# Editing a minibinder against a DUF7344 protein

The starting design is an 89-residue helical minibinder that rests its first and fifth helices against a mostly helical patch of a DUF7344 domain-containing protein from Halobacteria. All structures and binding outcomes here are computed predictions, not measurements.

Target: MKPDAGSNVDQFALNAGTDASTDLPLELEDFFQLLADEQTRYILYLLTERGGTVPISELEDRFDDEQAAIRLHHEKLPRLADYRLVDFDHEAGAVTPTRRCDELRTVLESVREFDGDADDFVAQIQR

Starting design: SSALVLKALADATRLLKLVARRQGVAAREQLVKAIEEGKLSAEDIKEIVRQGERLTGKSSSALLRVIDQGDPELVKRIFSQALKILRAV

This is the structural model for those sequences.
């Protein structure tokens, strides 16, 4: 359907922007705005590295900052859930990457190659 | 710093999206191949930046700062990763 290299550029916006359901569109600009925030980057790297559900307490412990933990619960995870990048289960205390997040794995790995400080954050969890 | 390089990556991704959409199929394929093979010269990169700035009226300031640091391999890698970002999504 989009056979040439130039057409791949529009696929990013189409995957995020044309869904008429409950999802917010994820334009390329929105994606990079999310990635401007260090905590949001680290959450996404961890989730894609882990490939599954992560306890929210584990994220809180890694950030080692009570203000960051508050924003995690009230801002960061809800915003990621609004973009359908995570399923945020407050009762279970867990966050799970969605299919959309998994589809962004290669993109996130590319971004991470330039984000060297993130390796320490992710490595604490890879074991 | 990682913050500057990440902003440059965002600039490069936006530029490639804009420039690729304005070019014909053959020119787009040549650009993609040059990026994949690491053959994108500093002159090619500056022309891409000029084209993007003409199309949007906006500067790619982080990318230009990285180019000015004189590490052409970093710039090639930024464009390679920008292409991967555009293709993967």
């Amino acid at each position: 359907m989009k056979p040439d290299a130039g057409s791949n550029v529009d696929q990013f916006a189409l995957n995020a922007g044309t869904d008429a359901s409950t999802d917010l569109p994820l334009e390329l600009e929105d994606f990079f705005q999310l990635l401007a925030d260090e905590q949001t980057r680290y959450i996404l790297y961890l989730l894609t590295e882990r490939g599954g559900t992560v306890p929210i307490s584990e994220l809180e412990d890694r950030f080692d900052d009570e203000q960051a933990a508050i924003r995690l619960h009230h801002e960061k995870l809800p915003r990621l859930a609004d973009y359908r990048l995570v399923d945020f289960d407050h009762e279970a205390g867990a966050v799970t990457p969605t299919r959309r997040c998994d589809e962004l794995r290669t993109v996130l790995e590319s971004v991470r190659e330039f984000d060297g400080d993130a390796d320490d954050f992710v490595a604490q969890i890879q074991r | 710093s990682s913050a500057l390089v990440l902003k440059a990556l965002a600039d490069a991704t936006r530029l490639l999206k804009l420039v690729a959409r304005r070019q014909g199929v053959a020119a787009r394929e040549q650009l993609v191949k040059a990026i994949e093979e690491g053959k994108l010269s500093a002159e090619d990169i500056k022309e891409i930046v000029r084209q993007g700035e003409r199309l949007t009226g906006k500067s790619s300031s982080a990318l230009l700062r990285v180019i000015d640091q004189g590490d052409p391999e970093l710039v090639k890698r930024i464009f390679s990763q920008a292409l991967k970002i555009l293709r993967a999504v």

On binder helix 1, Val5, Leu6 and Leu9 together cover target Arg41, Val111 and Phe114, while Ala10 and Thr13 meet target Phe32 and Arg14 pairs with target Glu29. On binder helix 5, Leu74, Arg77, Ile78 and Gln81 gather around target Phe114, with Ile85 and Ala88 continuing along the same target helix.

## A88T

Problem: Binder Ala88, on helix 5, rests against target Thr106. Would the larger, polar threonine make the binder better?

Solution: Probably not; predicted binding looks about the same, and the edit is dropped. Thr88 only grazes target Glu103 and Thr106, suggesting that it adds little, and binder Arg14 loses its salt bridge.

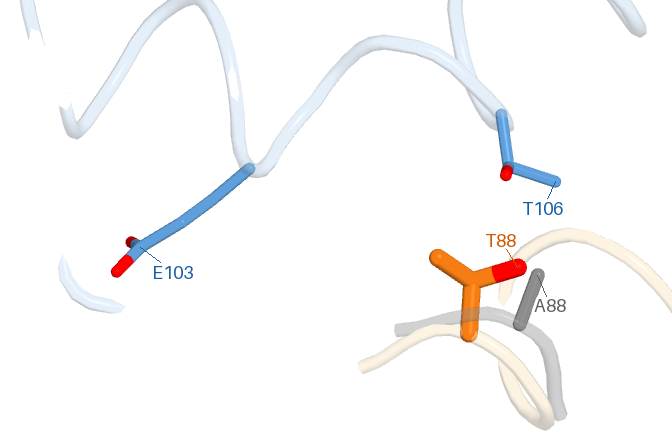
A88T, with the old side chain gray, the new one orange, and target Glu103 and Thr106 blue. Each close-up shows one of several predicted models, with close polar atoms joined by dashes; a bond that most other predictions lack is treated as absent in the text.

## L9K and R77V

Problem: Binder Leu9 touches target Val111 and Phe114, while binder Arg77 forms a salt bridge with target Glu113 and leans on Phe114. Would this mutant be expected to bind less well than the starting design?

Solution: Yes, predicted binding is far weaker, and neither edit is kept. No reliable pose emerges. Putting a charge on a hydrophobic patch and removing a salt bridge could each be costly.

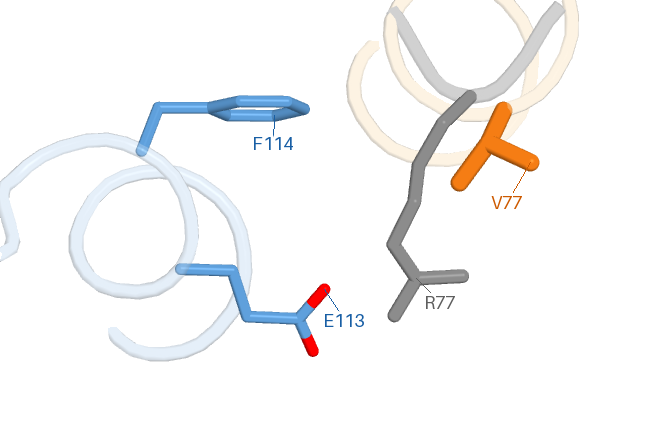
R77V beside target Glu113 and Phe114.

## R28M and Q81F

Problem: Binder Arg28, on helix 2, has no lasting target contact. Binder Gln81 hydrogen-bonds to target Ser110 and Glu113. What consequence do these edits have for modelled binding?

Solution: Predicted binding becomes weaker, so both are dropped. Met28 stays off the target. Phe81 lies against target Glu113 and Phe114 but cannot make glutamine's hydrogen bonds, and binder Leu9 loses target Val111. The missing bonds are a plausible cause, although Q81F is not tested alone.

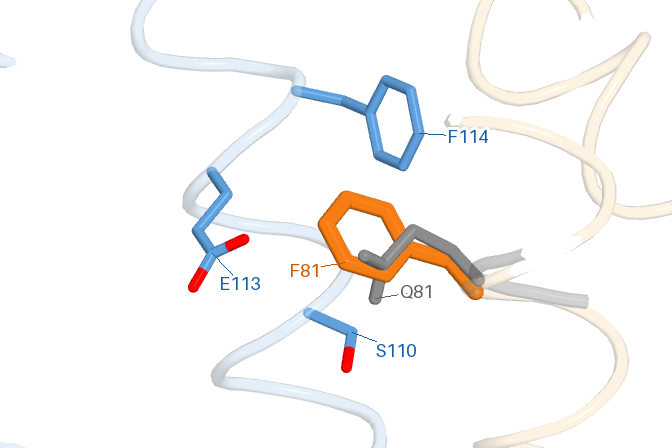
Q81F beside target Ser110, Glu113 and Phe114.

## L9A and V25M

Problem: Binder Leu9 sits on target Val111 and Phe114, whereas binder Val25, on helix 2, makes no consistent contact. Do these edits push computed affinity up or down?

Solution: Down, by prediction, and they are set aside. Neither new residue engages the target, and binder Thr13 loses target Phe32. Contacts appear elsewhere with target Phe12, Asp19 and Thr22, but may not make up for leucine's hydrophobic packing.

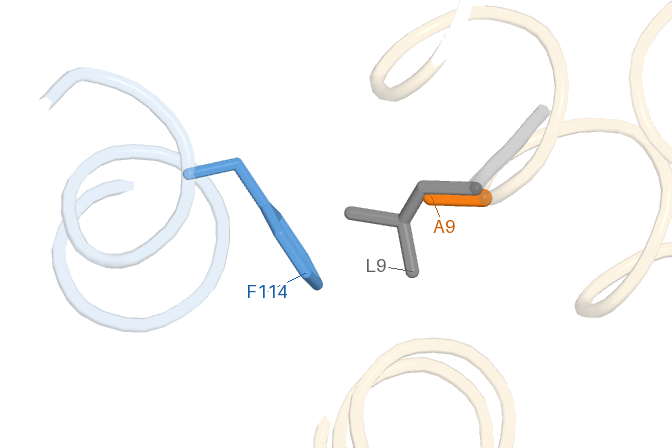
L9A beside target Phe114.

## S2Y and A88F

Problem: Binder Ser2, on helix 1, hydrogen-bonds to the backbone of target Phe114, and binder Ala88 touches target Thr106. Would two aromatic rings tighten or loosen the modelled grip?

Solution: They are expected to loosen it, and neither is kept. Tyr2 reaches target Arg41, Val111, Phe114 and Asp115, and hydrogen-bonds to Tyr45 and the Val111 backbone. Binder Phe88 still meets target Thr106. These richer contacts do not explain the decline.

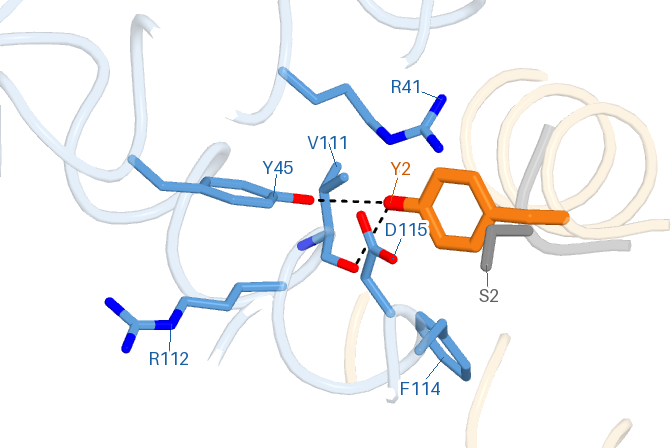
S2Y among target Arg41, Tyr45, Val111, Phe114 and Asp115.

## R77Y

Problem: Binder Arg77 pairs with target Glu113 and lies along Phe114. Does tyrosine here reduce predicted affinity?

Solution: Yes, computed affinity falls sharply, and arginine stays. The mutant cannot be placed on the target with confidence. This single edit suggests that arginine's charge and flexible reach matter beside acidic Glu113, as may also be true in the R77V mutant.

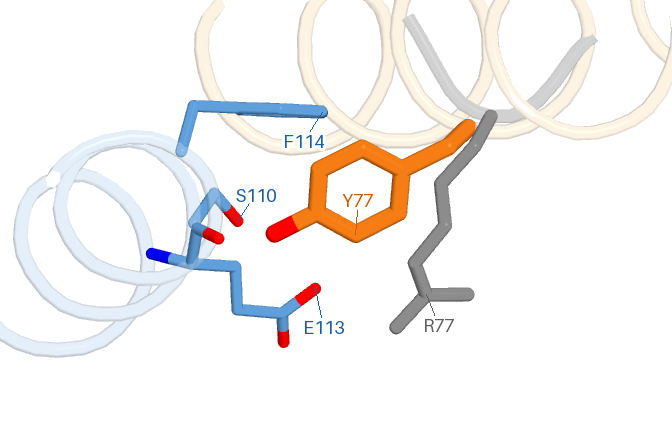
R77Y beside target Ser110, Glu113 and Phe114.

## V89A

Problem: Binder Val89, in the terminal loop, only brushes target Asn15 and Val107. Would alanine make the binder better?

Solution: Probably not; modelled binding looks much the same, and valine stays. Ala89 has no regular partner, while binder Lys84 picks up target Thr106. The last side chain appears to contribute little.

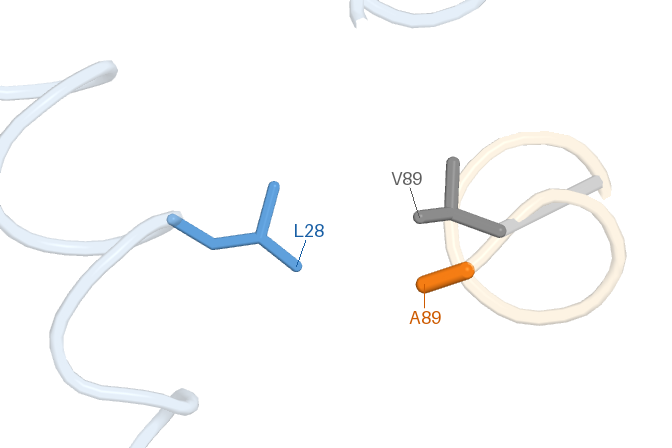
V89A with target Leu28.

## L6F and T13F

Problem: On helix 1, binder Leu6 touches target Arg41 and Val111, and binder Thr13 touches target Phe32. Would one anticipate a drop in predicted affinity with phenylalanine at both?

Solution: No, predicted binding is comparable, and the starting design remains the best design so far. In a shifted pose, Phe6 adds target Phe114 and Asp115, and Phe13 adds target Leu28. Binder Lys84 pairs with target Glu113, but binder Leu9 loses target Val111. The rearrangement may offset the gains.

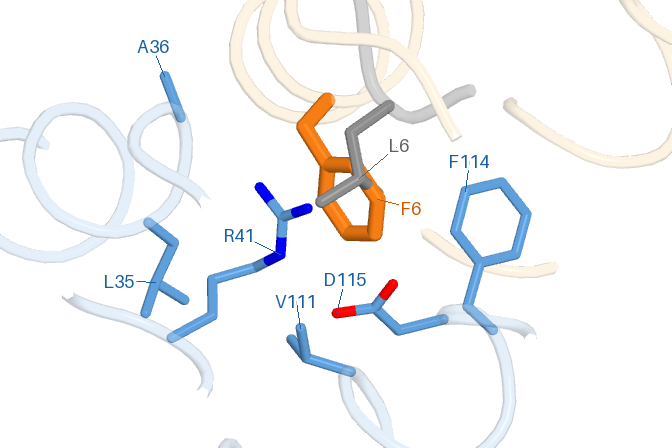
L6F among target Leu35, Ala36, Arg41, Val111, Phe114 and Asp115.

## R14I and Q81F

Problem: Binder Arg14 forms a salt bridge with target Glu29, and binder Gln81 hydrogen-bonds to target Ser110 and Glu113. What does making both hydrophobic do to modelled binding?

Solution: Binding is predicted to weaken, so both edits are dropped. Ile14 has no stable contact, and Phe81 packs without hydrogen bonds. Binder Lys17 gains target Leu28, while binder Ala88 loses target Thr106. Losing the polar interactions at either edited position could be responsible.

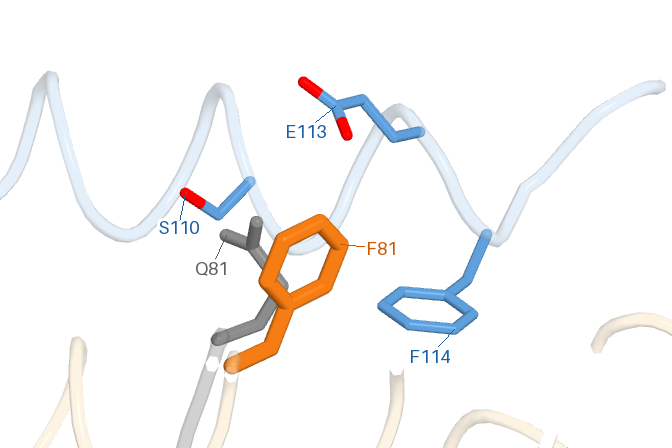
Q81F with target Ser110, Glu113 and Phe114.

## I85A

Problem: Binder Ile85, on helix 5, presses against target Val107 and Ser110. Does trimming it to alanine push computed affinity up or down?

Solution: Up, by a large predicted margin, making this the best design so far. The binder shifts, and Ala85 nestles among target Leu28, Phe32 and Val107. Binder Leu6 trades target Arg41 for Leu35 and Ala36, binder Lys7 also gains Ala36, and binder Leu9 leaves target Val111 and Phe114. Isoleucine's bulk probably prevented this seating.

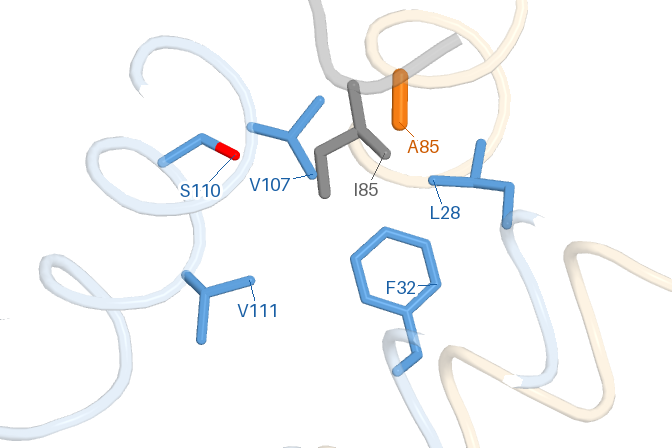
I85A among target Leu28, Phe32, Val107, Ser110 and Val111.

## K17M

Problem: In the I85A design, binder Lys17 on helix 1 forms salt bridges with target Glu27 and Glu29. Would methionine tighten or loosen the modelled grip?

Solution: Loosen it greatly, in the prediction, so lysine stays. Met17 turns to target Leu24 and Pro25. The binder slides off target Leu35 and Ala36, and its Leu9 returns to target Val111 and Phe114. Methionine is similarly long but neutral, so lysine's charge likely anchors the pose.

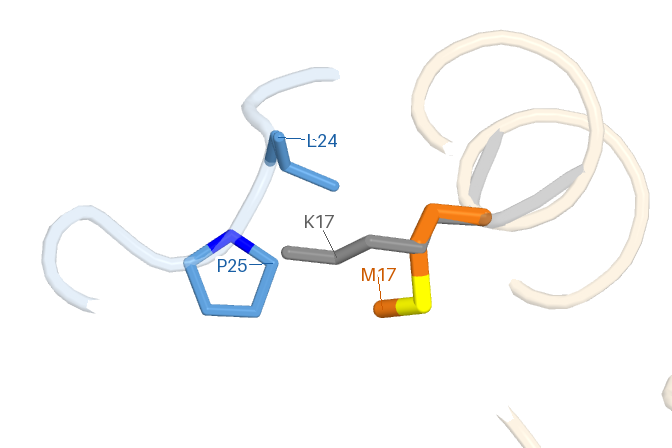
K17M beside target Leu24 and Pro25.

## L6F and A85V

Problem: Binder Leu6 now touches target Leu35, Ala36 and Val111, and binder Ala85 meets target Leu28, Phe32 and Val107. Does enlarging both reduce predicted affinity?

Solution: No, computed affinity seems steady, and the I85A design is retained. The pose adjusts, Val85 keeps alanine's partners, and Phe6 adds target Arg41, Phe114 and Asp115. Both edits may be neutral, or one may cancel the other.

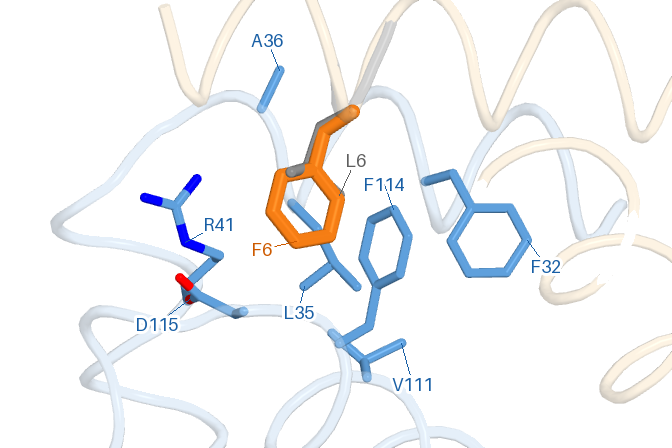
L6F among target Leu35, Ala36, Arg41, Val111, Phe114 and Asp115.

## A85L

Problem: Binder Ala85 faces the hydrophobic target residues Leu28, Phe32 and Val107. Would leucine make the binder better?

Solution: Probably not; predicted binding looks far worse, and the edit is dropped. Leu85 keeps target Phe32 and Val107 but loses Leu28. Helix 1 moves off target Leu35 and Ala36, although binder Lys58 gains a salt bridge to target Glu29. Like isoleucine, leucine seems too bulky here despite its suitable chemistry.

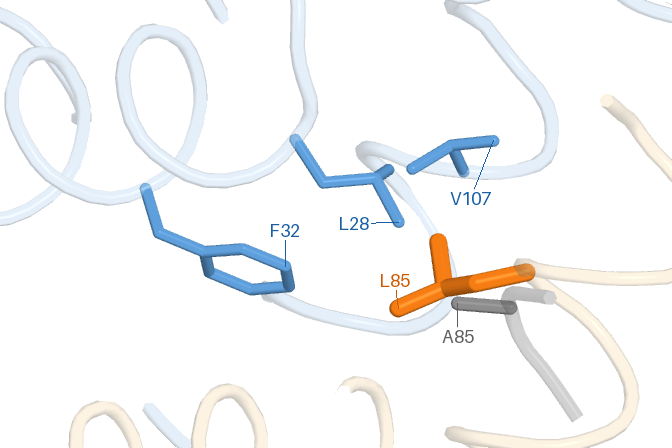
A85L beside target Leu28, Phe32 and Val107.

## S2T and L86I

Problem: Binder Ser2 now just skims target Arg41 and Asp115, and binder Leu86, on helix 5, rests on target Leu28. Would this mutant be expected to bind less well than the best design so far?

Solution: No; it is predicted to bind better, and both edits are carried forward. The pose shifts, Thr2 settles against target Arg41 and Asp115, and binder Leu6 regains Arg41. Ile86 only grazes target Leu28. Threonine's extra methyl group may improve packing, but either edit could account for the gain.

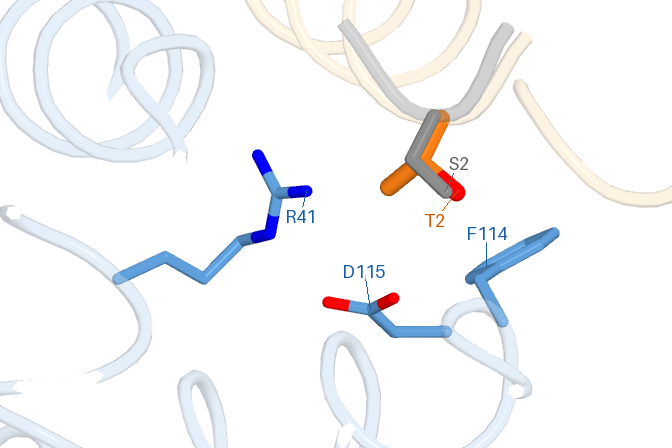
S2T beside target Arg41, Phe114 and Asp115.

## L6F and A85S

Problem: Binder Leu6 contacts target Leu35, Ala36, Arg41 and Val111, and binder Ala85 contacts target Leu28, Phe32 and Val107. What consequence do these edits have for predicted binding?

Solution: Modelled binding becomes stronger, and both are kept. Phe6 holds leucine's partners and adds target Phe114. Ser85 retains target Phe32 and Val107, and binder Gln81 gains packing against target Ser110 and Val111. A broad ring at 6 may work well with a small residue at 85, though neither edit is isolated.

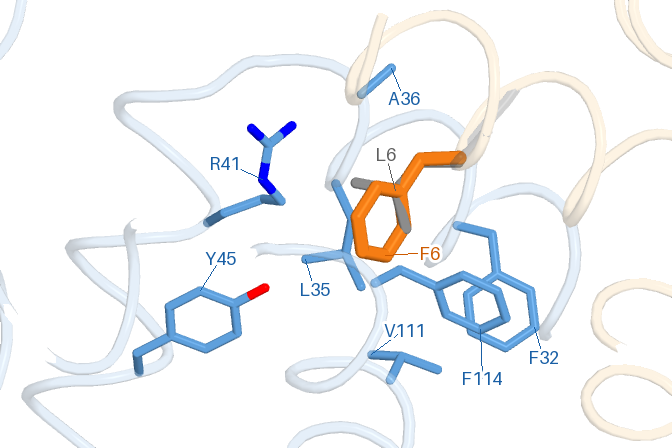
L6F among target Leu35, Ala36, Arg41, Val111 and Phe114.

## L15A and R21M

Problem: Binder Leu15 and Arg21, both on helix 1, have no persistent target contact. Do these edits push computed affinity up or down?

Solution: Neither direction, the prediction suggests, so they are not adopted. Ala15 and Met21 also stay clear of the target, which likely explains the tolerance, although the pose shifts and binder Lys17 packs less against target Glu29.

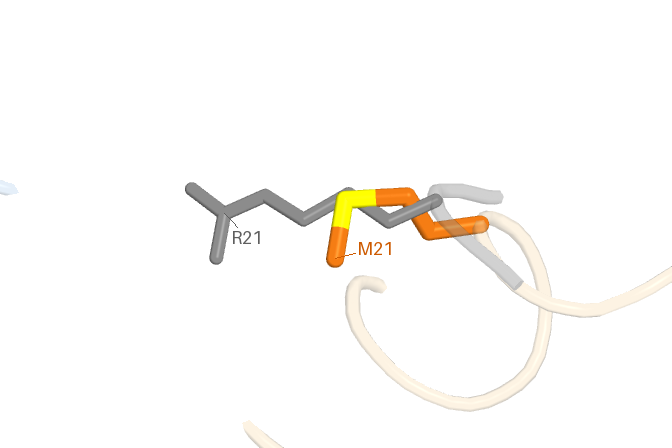
R21M, with no target residue close enough to be drawn.

## What this target wants from a binder

The overall best design carries S2T, L6F, I85S and L86I. It has a confidently modelled interface and is predicted to bind far better than the start.

Final design: STALVFKALADATRLLKLVARRQGVAAREQLVKAIEEGKLSAEDIKEIVRQGERLTGKSSSALLRVIDQGDPELVKRIFSQALKSIRAV

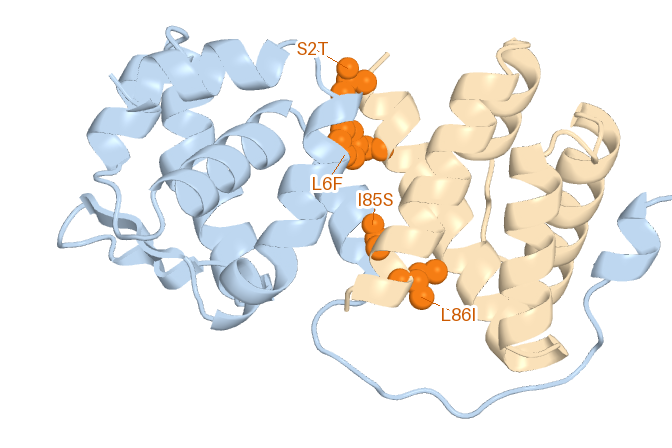
The whole final complex, with the target pale blue, the binder pale orange, and side chains that differ from the start as orange spheres.

The predictions favor binder helices 1 and 5 covering the hydrophobic surface around target Phe32, Val107, Val111 and Phe114. Binder Val5, Leu9, Ala10 and Thr13 supply packing, and position 6 accepts leucine or phenylalanine. Position 85 does best small, as alanine or as serine together with Phe6. Thr2 and Ile86 are favored as a pair.

Around that core, the predictions favor positive charges facing the target's glutamates: binder Lys17 for target Glu27 and Glu29, and binder Arg77, which initially pairs with target Glu113 and ends up packing against Phe114. Paired edits also support keeping binder Arg14 and the hydrogen-bonding Gln81.

The clearest things to avoid are leucine or isoleucine at 85 and the neutral replacements tried at 17 and 77. With less certainty, the predictions also disfavor shrinking or charging Leu9, phenylalanine at 81, and aromatic rings at 2 and 88 together.